# Reading an Interface Through Its Mutations: A Nanobody Against a YCII-Related Domain Protein

The target is a YCII-related domain-containing protein from a Chloroflexota bacterium.

Target sequence: MPRFLVTYHGSNMPHDAESMAKARDAFMHWAGKTGAALLDPGAPIGATRTISSKGARDGLADGPFNGWSVIEADDLDAAAKLLGDHPFIGRGGALQINEPAAI

Starting nanobody, the first baseline, with residues numbered sequentially along the chain: QVQLVETGGGLVQPGGSLRLSCAASGFDFGEAYLGWARQVPGKGLEWVSYIDTEGNGYYQDSVKGRFTISRDNAKSTVYLQMNSLKPEDTAVYYCATLWFDFSGGRYRQSWGQGTQVTVSS

Folding the sequences together gives this model.
């Protein structure tokens, strides 16, 4: 079964402890329903640095993401359906579903 | 090291009952979600039930009303009471946990080895 890297875009991290705990709880509820299809629940992203032909700089590249997960699904359509009720979307964020290229 | 050990599987006739137990160690049990998934022969793995840190249980529609999940934080154990069992409940049942590891800055999940449940006349 294919694996997909899910990248989390937009939506700021909550600032206070109660809001952060609620966000984690919402994710854990979604993860509980998702079960084995969530191969790696992943992590939020902290500090970043971008390296290119022009050297390295702190911060984000074009299309930045602030979290990641790994899921298993039959195809992109199945992956999108699995993620349709993800709480990050409800907080105004977006999830990108990244399929490894065939090479 | 995280360990999840399932017990309580077996052979039962349709309409019967079984109680699965999952003894857990190696993490802060009280801060974790616990759950059960099952692998039906020839099919993929599907979620069955999970329980949050406050003890609220959640169920897939096909088992709602027949299965009850519970946790005993003092014993670090999660249970699945399965009543009114049907042949389609025949599967390997896996215990799972999900928690946020603040020291590692990431979510963690772990799975048990599974216990066989067979519902057959």
């Amino acid at each position: 079964m294919p694996r997909f890297l899910v990248t989390y875009h937009g939506s700021n991290m909550p600032h206070d402890a109660e809001s952060m705990a609620k966000a984690r709880d919402a994710f854990m509820h979604w993860a509980g329903k998702t079960g084995a299809a969530l191969l790696d629940p992943g992590a939020p992203i902290g500090a970043t640095r971008t390296i290119s032909s022009k050297g390295a700089r702190d911060g984000l590249a074009d299309g930045p993401f602030n979290g990641w997960s790994v899921i298993e699904a039959d195809d992109l359509d199945a992956a999108a359906k699995l993620l349709g009720d993800h709480p990050f979307i409800g907080r105004g964020g977006a999830l990108q579903i990244n399929e490894p290229a065939a090479i | 090291q995280v360990q999840l050990v399932e017990t309580g599987g077996g052979l039962v006739q349709p309409g019967g009952s079984l109680r699965l137990s999952c003894a857990a160690s190696g993490f802060d049990f009280g801060e974790a979600y616990l759950g059960w998934a099952r692998q039906v022969p020839g099919k993929g793995l599907e979620w069955v039930s999970y329980i949050d840190t406050e003890g609220n249980g959640y169920y897939q529609d096909s088992v709602k009303g027949r299965f009850t999940i519970s946790r005993d934080n003092a014993k670090s154990t999660v249970y699945l009471q399965m009543n009114s069992l049907k042949p389609e409940d025949t599967a390997v049942y896996y215990c799972a946990t999900l928690w946020f590891d603040f020291s590692g800055g990431r979510y963690r999940q772990s799975w048990g080895q599974g216990t066989q449940v067979t519902v057959s006349s």

Every structure and ranking here is computed by a structure prediction model; none has been tested at the bench.

## Trial 1: D52Y + G105Q + Q109L

In the baseline, the side chain of Q109 in CDR3 hydrogen-bonds to the backbone of target L38 and L39 and rests against target P41. D52 in CDR2 has only a slight contact with target H29, and G105 in CDR3 only a slight one with A43 and P44. What happens when they become leucine, tyrosine and glutamine?

The triple mutant ranks worse, and the baseline stays. The model gives no reliable placement for the new side chains. One likely factor is that leucine cannot hydrogen-bond through its side chain as Q109 does, though the three mutations are not separated.

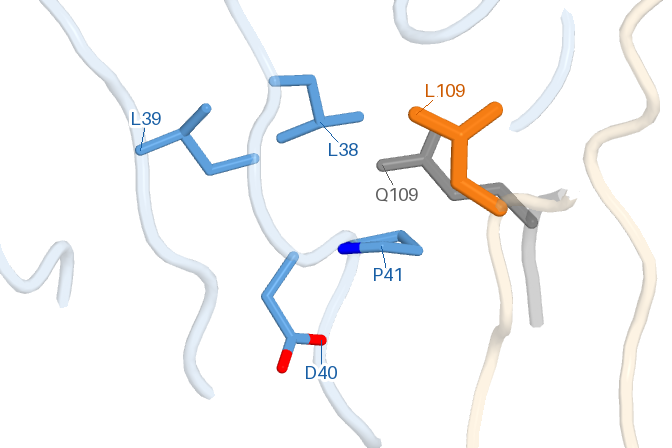
Q109L with target residues L38, L39, D40 and P41; the old side chain is gray, the new one orange and the target blue. Dashes in these pictures mark polar contacts in a single prediction; only those that persist from model to model count as bonds in the text.

## Trial 2: Y33F + R106K + R108S

Y33 in CDR1 lies on target M28 and H29, and its hydroxyl hydrogen-bonds to H29 and to the backbone of D25. R106 in CDR3 forms a salt bridge with target D40 and packs on A43, while R108 only grazes P41. Does the interface notice if the hydroxyl goes, the arginine becomes lysine and R108 becomes serine?

Hardly: the variant ranks about level with the baseline, which is kept. F33 still covers M28 and H29, K106 keeps the salt bridge and also reaches target W68, and S108 still grazes P41. Lysine probably serves because it carries the same positive charge as arginine.

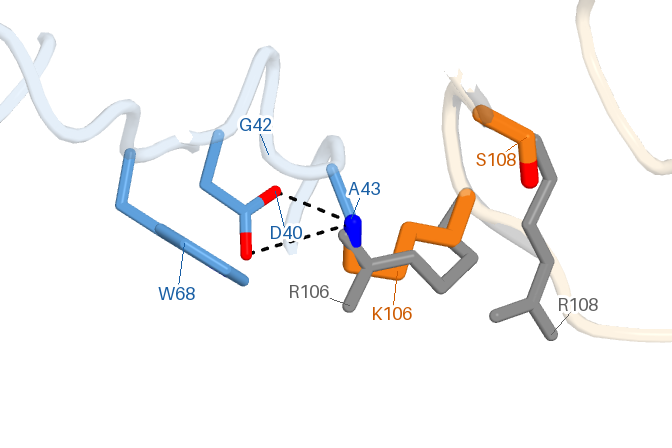
R106K and R108S with target residues D40, G42, A43 and W68.

## Trial 3: F100Q

F100 in CDR3 packs on target R24 and P44. Can glutamine, which is polar and has no ring, take over that job?

The prediction says no, by a wide margin: F100Q is expected to be a much weaker binder, and the baseline stands. No dependable pose emerges, so the new contacts are unknown. A plausible reason is the loss of the broad aromatic face that lies against R24 and P44.

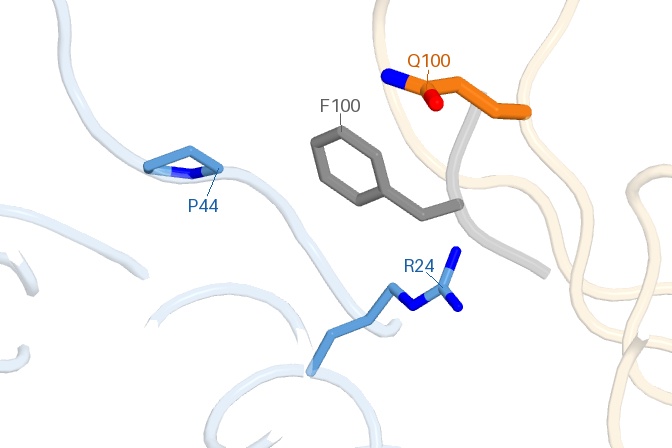
F100Q with target residues R24 and P44.

## Trial 4: Y58Q + F100A + Y107S

Y58 in CDR2 packs on target H29, and F100 on R24 and P44. Y107 in CDR3 packs on F27, M28, P41 and G42, and its backbone hydrogen-bonds with the backbone of G42. How much does the interface depend on these three rings?

With all of them gone, the variant falls far behind in the prediction and the baseline remains. The model cannot place it with confidence. The likely cause is the combined loss of aromatic surface, but the trial cannot say which ring matters most.

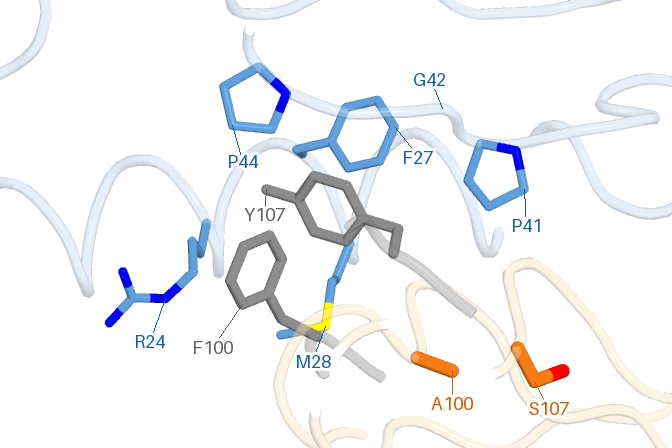
Y107S and F100A, laid onto the earlier design's pose, with target residues R24, F27, M28, P41, G42 and P44.

## Trial 5: W99Y + R106A + Y107T

This trial returns to Y107, now as threonine, and removes the charge of R106, the partner of target D40. W99 in CDR3, which only brushes M28, becomes tyrosine. Can the loop absorb all three?

It ranks far worse, so the baseline is unchanged, and no trustworthy pose is available. Alanine cannot form a salt bridge with D40 and threonine has no ring to lay on F27 and M28, so either loss could contribute.

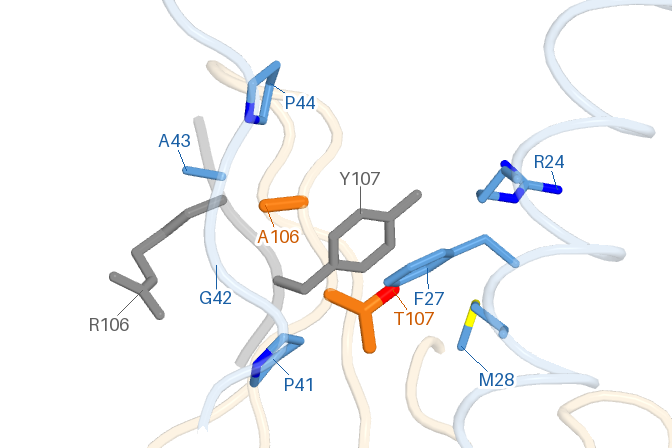
Y107T and R106A with target residues R24, F27, M28, P41, G42, A43 and P44.

## Trial 6: Y33F

Here the tyrosine-to-phenylalanine mutation stands alone. Y33 gives up its hydrogen bonds to H29 and to the backbone of D25. Is that a loss?

Not in the ranking: Y33F comes out ahead in the prediction and becomes the new baseline. F33 keeps its packing on M28 and H29. The ring seems to matter more here than the hydroxyl, although the contacts alone do not explain why removing hydrogen bonds helps.

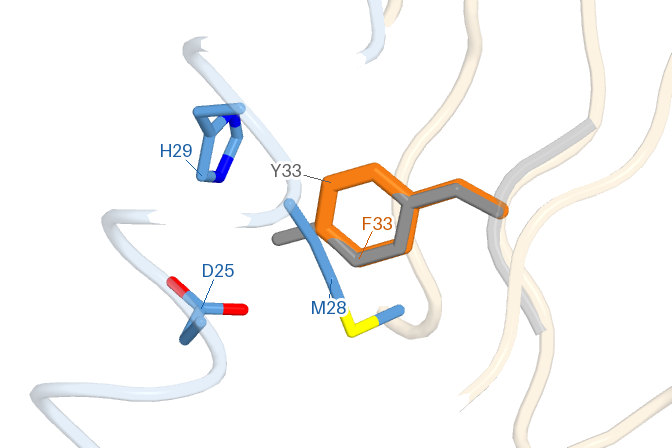
Y33F with target residues D25, M28 and H29.

## Trial 7: E31D + F33M + Y58F

F33 packs on target M28 and H29, Y58 packs on H29, and E31 in CDR1 makes a faint contact with M28. If F33 becomes methionine, Y58 loses its hydroxyl and E31 gets shorter, does the binding surface hold?

The modelled interaction gets much weaker, and the baseline stays. The new side chains have no reliable positions. Methionine is greasy but not aromatic, which may make it a poor stand-in for F33, yet the other two mutations could share the blame.

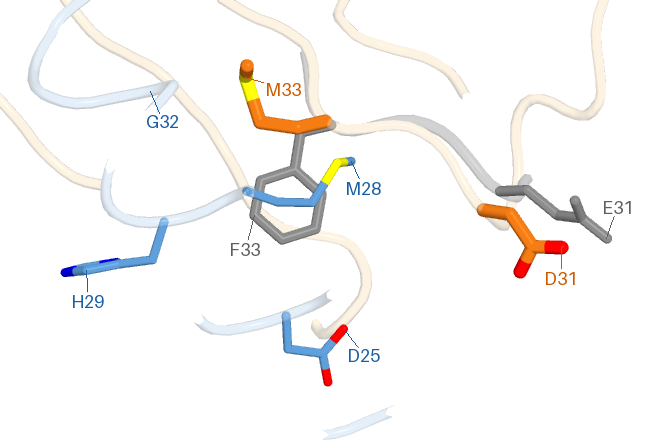
F33M and E31D with target residues D25, M28, H29 and G32.

## Trial 8: F33Y + R106S + Y107R

In the current baseline, R106 bridges to target D40 and packs on A43 and W68, while Y107 packs on R24, F27, M28 and P41 and keeps its backbone bond to G42. What if position 33 returns to tyrosine, R106 becomes serine and Y107 becomes arginine?

This is a far poorer predicted binder, and the baseline is retained. Its pose is too uncertain to read. Charge offers one explanation: the variant loses the positive partner of D40 and puts a new positive charge near target R24.

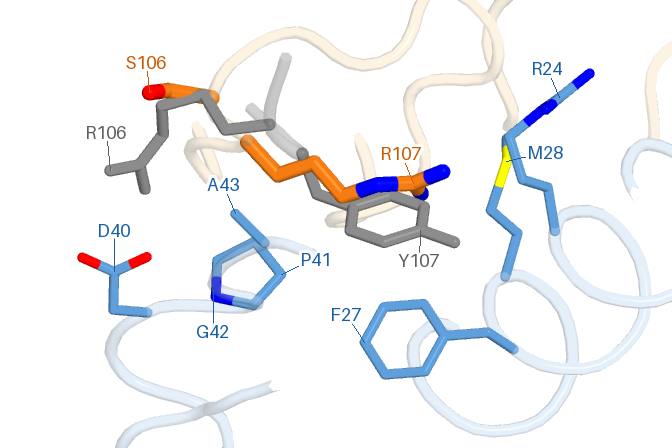
Y107R and R106S, laid onto the earlier design's pose, with target residues R24, F27, M28, D40, P41, G42 and A43.

## Trial 9: T53R

T53 in CDR2 has no steady contact with the target. Would an arginine there find something to hold?

It does, but the ranking barely moves, so the baseline is kept. R53 forms a salt bridge with target D25, a natural match of opposite charges, and F33 now packs on D25 too. Why these added contacts bring no clear gain is not evident from the model.

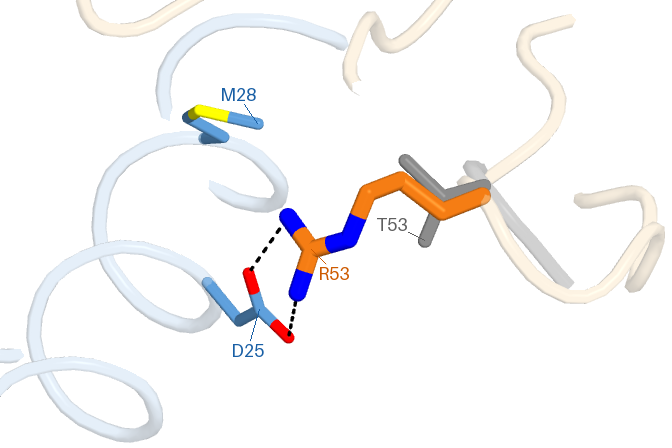
T53R with target residues D25 and M28.

## Trial 10: Y58T + F102Q + R106S

Y58 packs on target H29, F102 in CDR3 packs on R24, and R106 pairs with D40 while touching A43 and W68. Can smaller or more polar side chains replace all three?

The variant ranks far below the baseline, which stays in place, and its contacts cannot be read with any confidence. Serine's lack of charge, leaving D40 without its partner, is one probable contributor among the three changes.

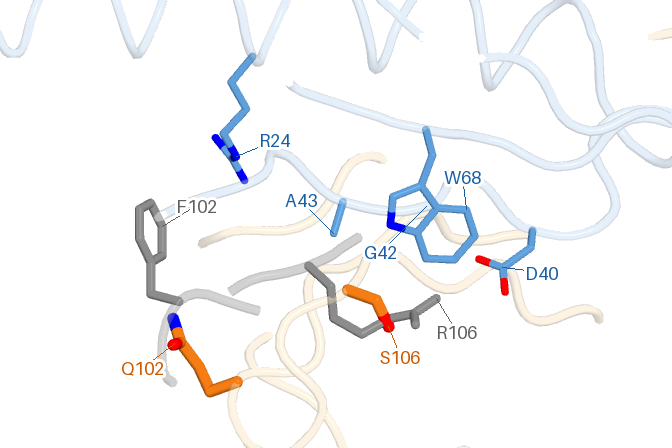
R106S and F102Q with target residues R24, D40, G42, A43 and W68.

## Trial 11: F33Y + Y50I + R106H

Y50 in CDR2 hydrogen-bonds to target H29, through both its side chain and its backbone, and packs on H29, G32 and K33. It becomes isoleucine, while F33 returns to tyrosine and R106 becomes histidine. Is a greasy side chain enough at position 50?

Together, these mutations are expected to make a much weaker binder, and the baseline holds. The model settles on no clear pose. Isoleucine cannot make the side-chain hydrogen bonds of Y50, and histidine is a less dependable positive charge than arginine; either could matter.

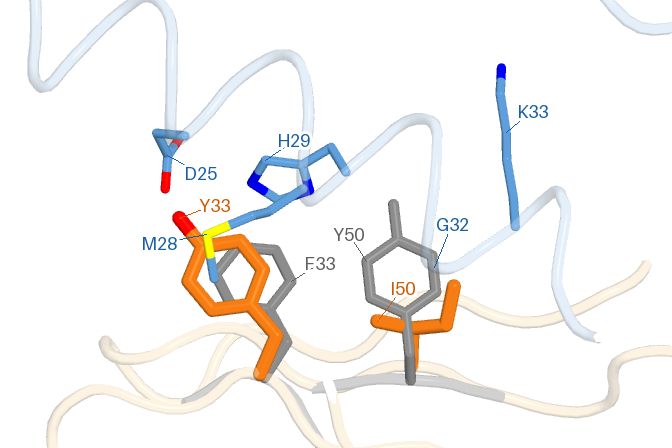
Y50I and F33Y, laid onto the earlier design's pose, with target residues D25, M28, H29, G32 and K33.

## Trial 12: Y58L + L98F + R106Y

L98 in CDR3 packs on target M28 and P41, Y58 on H29, and R106 pairs with D40. What if leucine replaces Y58, phenylalanine replaces L98 and tyrosine replaces R106?

The prediction puts this variant far behind, leaving the baseline as it was, with no firm placement to inspect. Tyrosine adds a ring at 106 but gives up the charge that answers D40, a likely though unisolated cost.

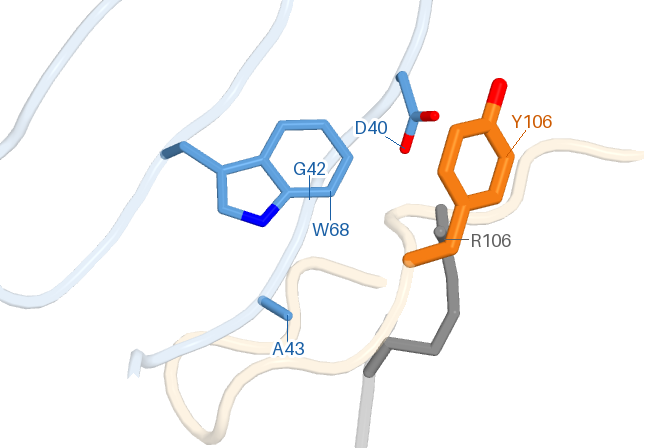
R106Y, laid onto the earlier design's pose, with target residues D40, G42, A43 and W68.

## Trial 13: F33V

F33 packs on target M28 and H29. Valine is also hydrophobic, but smaller and without a ring. Is hydrophobicity alone enough?

Apparently not: this single mutation ranks far worse, and the baseline remains. Its pose is not dependable. Valine probably offers too little surface to cover M28 and H29.

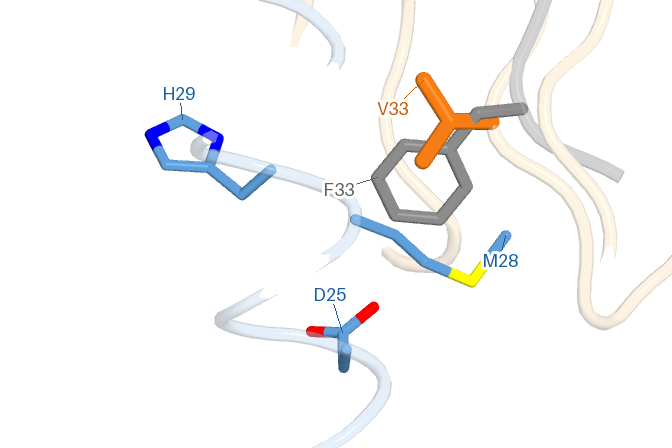
F33V with target residues D25, M28 and H29.

## Trial 14: T53R + Y58D + L98I

T53R comes back, now with Y58 exchanged for aspartate and L98 for isoleucine. Y58 packs on target H29, L98 on M28 and P41, and T53 touches nothing steadily. Does the set do more than T53R alone?

It does: the variant is a better predicted binder and becomes the baseline. R53 pairs with target D25, D58 forms a salt bridge with K33, and I98 packs on M28 and A31. F33 also reaches D25, while Y50 loses its contacts with H29. Opposite charges at K33 offer a likely reason, but the share due to L98I is unknown.

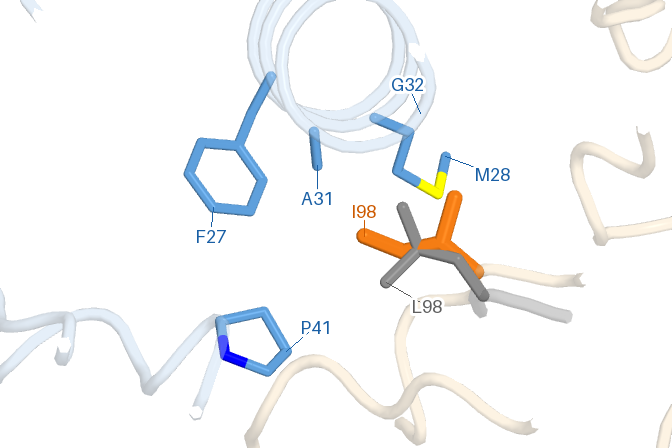
L98I with target residues F27, M28, A31, G32 and P41.

## Trial 15: R53I + I98V + F100I

R53 now pairs with target D25, I98 packs on M28 and A31, and F100 packs on R24 and P44. What if all three become aliphatic side chains, with I98 trimmed to valine?

The trio ranks worse, and the baseline stays. I53 has no steady contact, V98 keeps M28 and A31, and I100 keeps R24 but not P44. F102 also loses R24, and R106 loses A43. An uncharged I53 cannot pair with D25, which may be part of the cost.

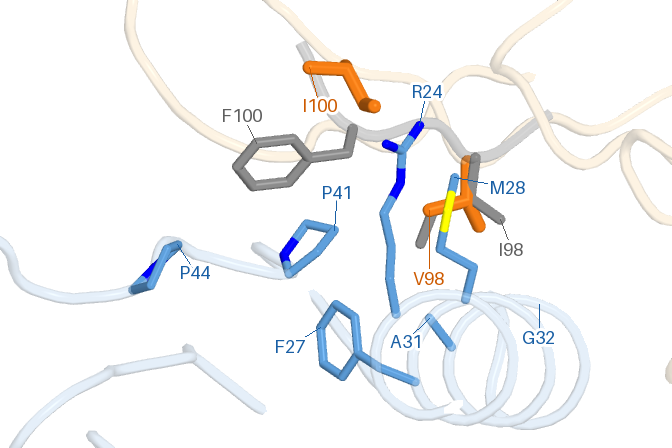
I98V and F100I with target residues R24, F27, M28, A31, G32, P41 and P44.

## Trial 16: Y50G + F102H + R106K

By now Y50 packs only on target G32. F102 packs on R24, and R106 pairs with D40 and touches A43. Can the interface spare the side chain at 50, the phenylalanine at 102 and the arginine at 106?

The variant comes out ahead and is the new baseline. G50 and H102 make no steady contact, but K106 keeps the salt bridge with D40 and packs on W68. F33 shifts from D25 to G32, and R53 now packs on D25, although E54 sits near that same negative charge. F100 and Y107 lose R24. Lysine's retained charge fits the result, but the contacts do not explain the gain.

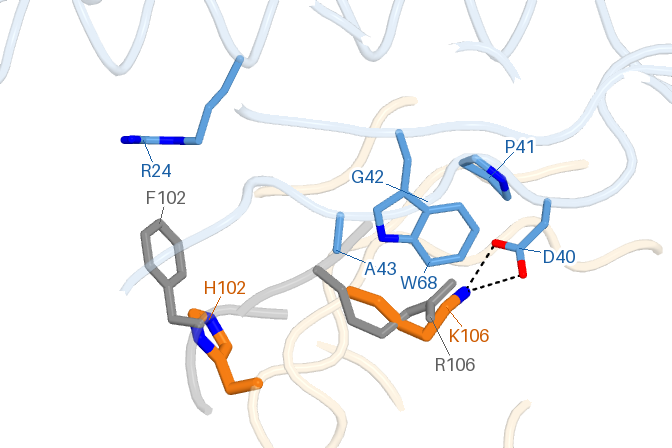
R106K and F102H with target residues R24, D40, P41, G42, A43 and W68.

## Trial 17: F33P

F33 packs on target M28, H29 and G32. Could proline, compact and rigid, fill the same place?

The modelled interaction becomes far weaker, and the baseline is unchanged. No believable pose appears. Like valine, proline lacks the aromatic ring that spreads over M28 and H29, which is the simplest explanation.

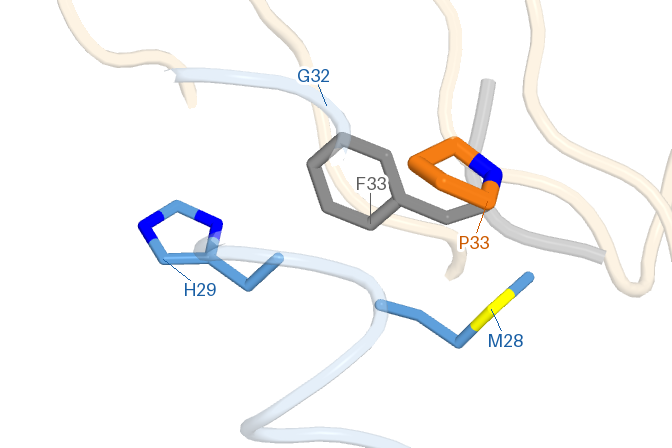
F33P with target residues M28, H29 and G32.

## The best design

The best design overall is the variant from trial 16. It ranks far better than the starting nanobody, and its predicted interface is moderately confident.

Best design: QVQLVETGGGLVQPGGSLRLSCAASGFDFGEAFLGWARQVPGKGLEWVSGIDREGNGDYQDSVKGRFTISRDNAKSTVYLQMNSLKPEDTAVYYCATIWFDHSGGKYRQSWGQGTQVTVSS

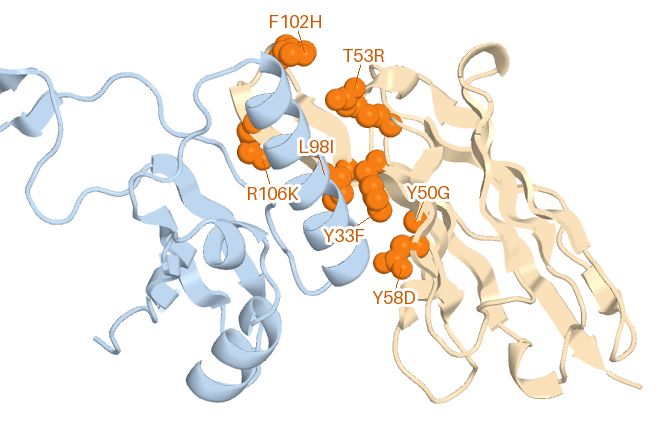
The whole final complex, with the target in pale blue, the binder in pale orange and the side chains that differ from the start as orange spheres.

## What this target wants from a binder

The predictions favor an aromatic side chain at position 33, over target M28 and H29. Phenylalanine ranks above tyrosine in the direct comparison, while valine and proline each fail badly alone.

Position 106 calls for a lasting positive charge facing D40. Arginine and lysine both supply it; every variant with alanine, serine, histidine or tyrosine there ranks far worse, always alongside other mutations.

Around the helix, opposite charges look useful: arginine at 53 for D25 and aspartate at 58 for K33. Arginine at 53 changes little by itself, and aspartate is only seen in company, so their benefit may depend on the combination.

In CDR3, the predictions favor keeping Y107 against F27, M28 and P41, and a mid-sized aliphatic side chain at 98 near M28 and A31. Keeping Q109, which bonds to the target's backbone, also looks prudent. F100 is best left alone: glutamine there does great harm, even though the best design shows no steady contact for it.

Positions 50 and 102 seem more forgiving once the other changes are in place, since glycine and histidine appear there in the best design. What to avoid is clearer: losing the ring at 33, removing the charge at 106, or stripping several CDR3 anchors at once.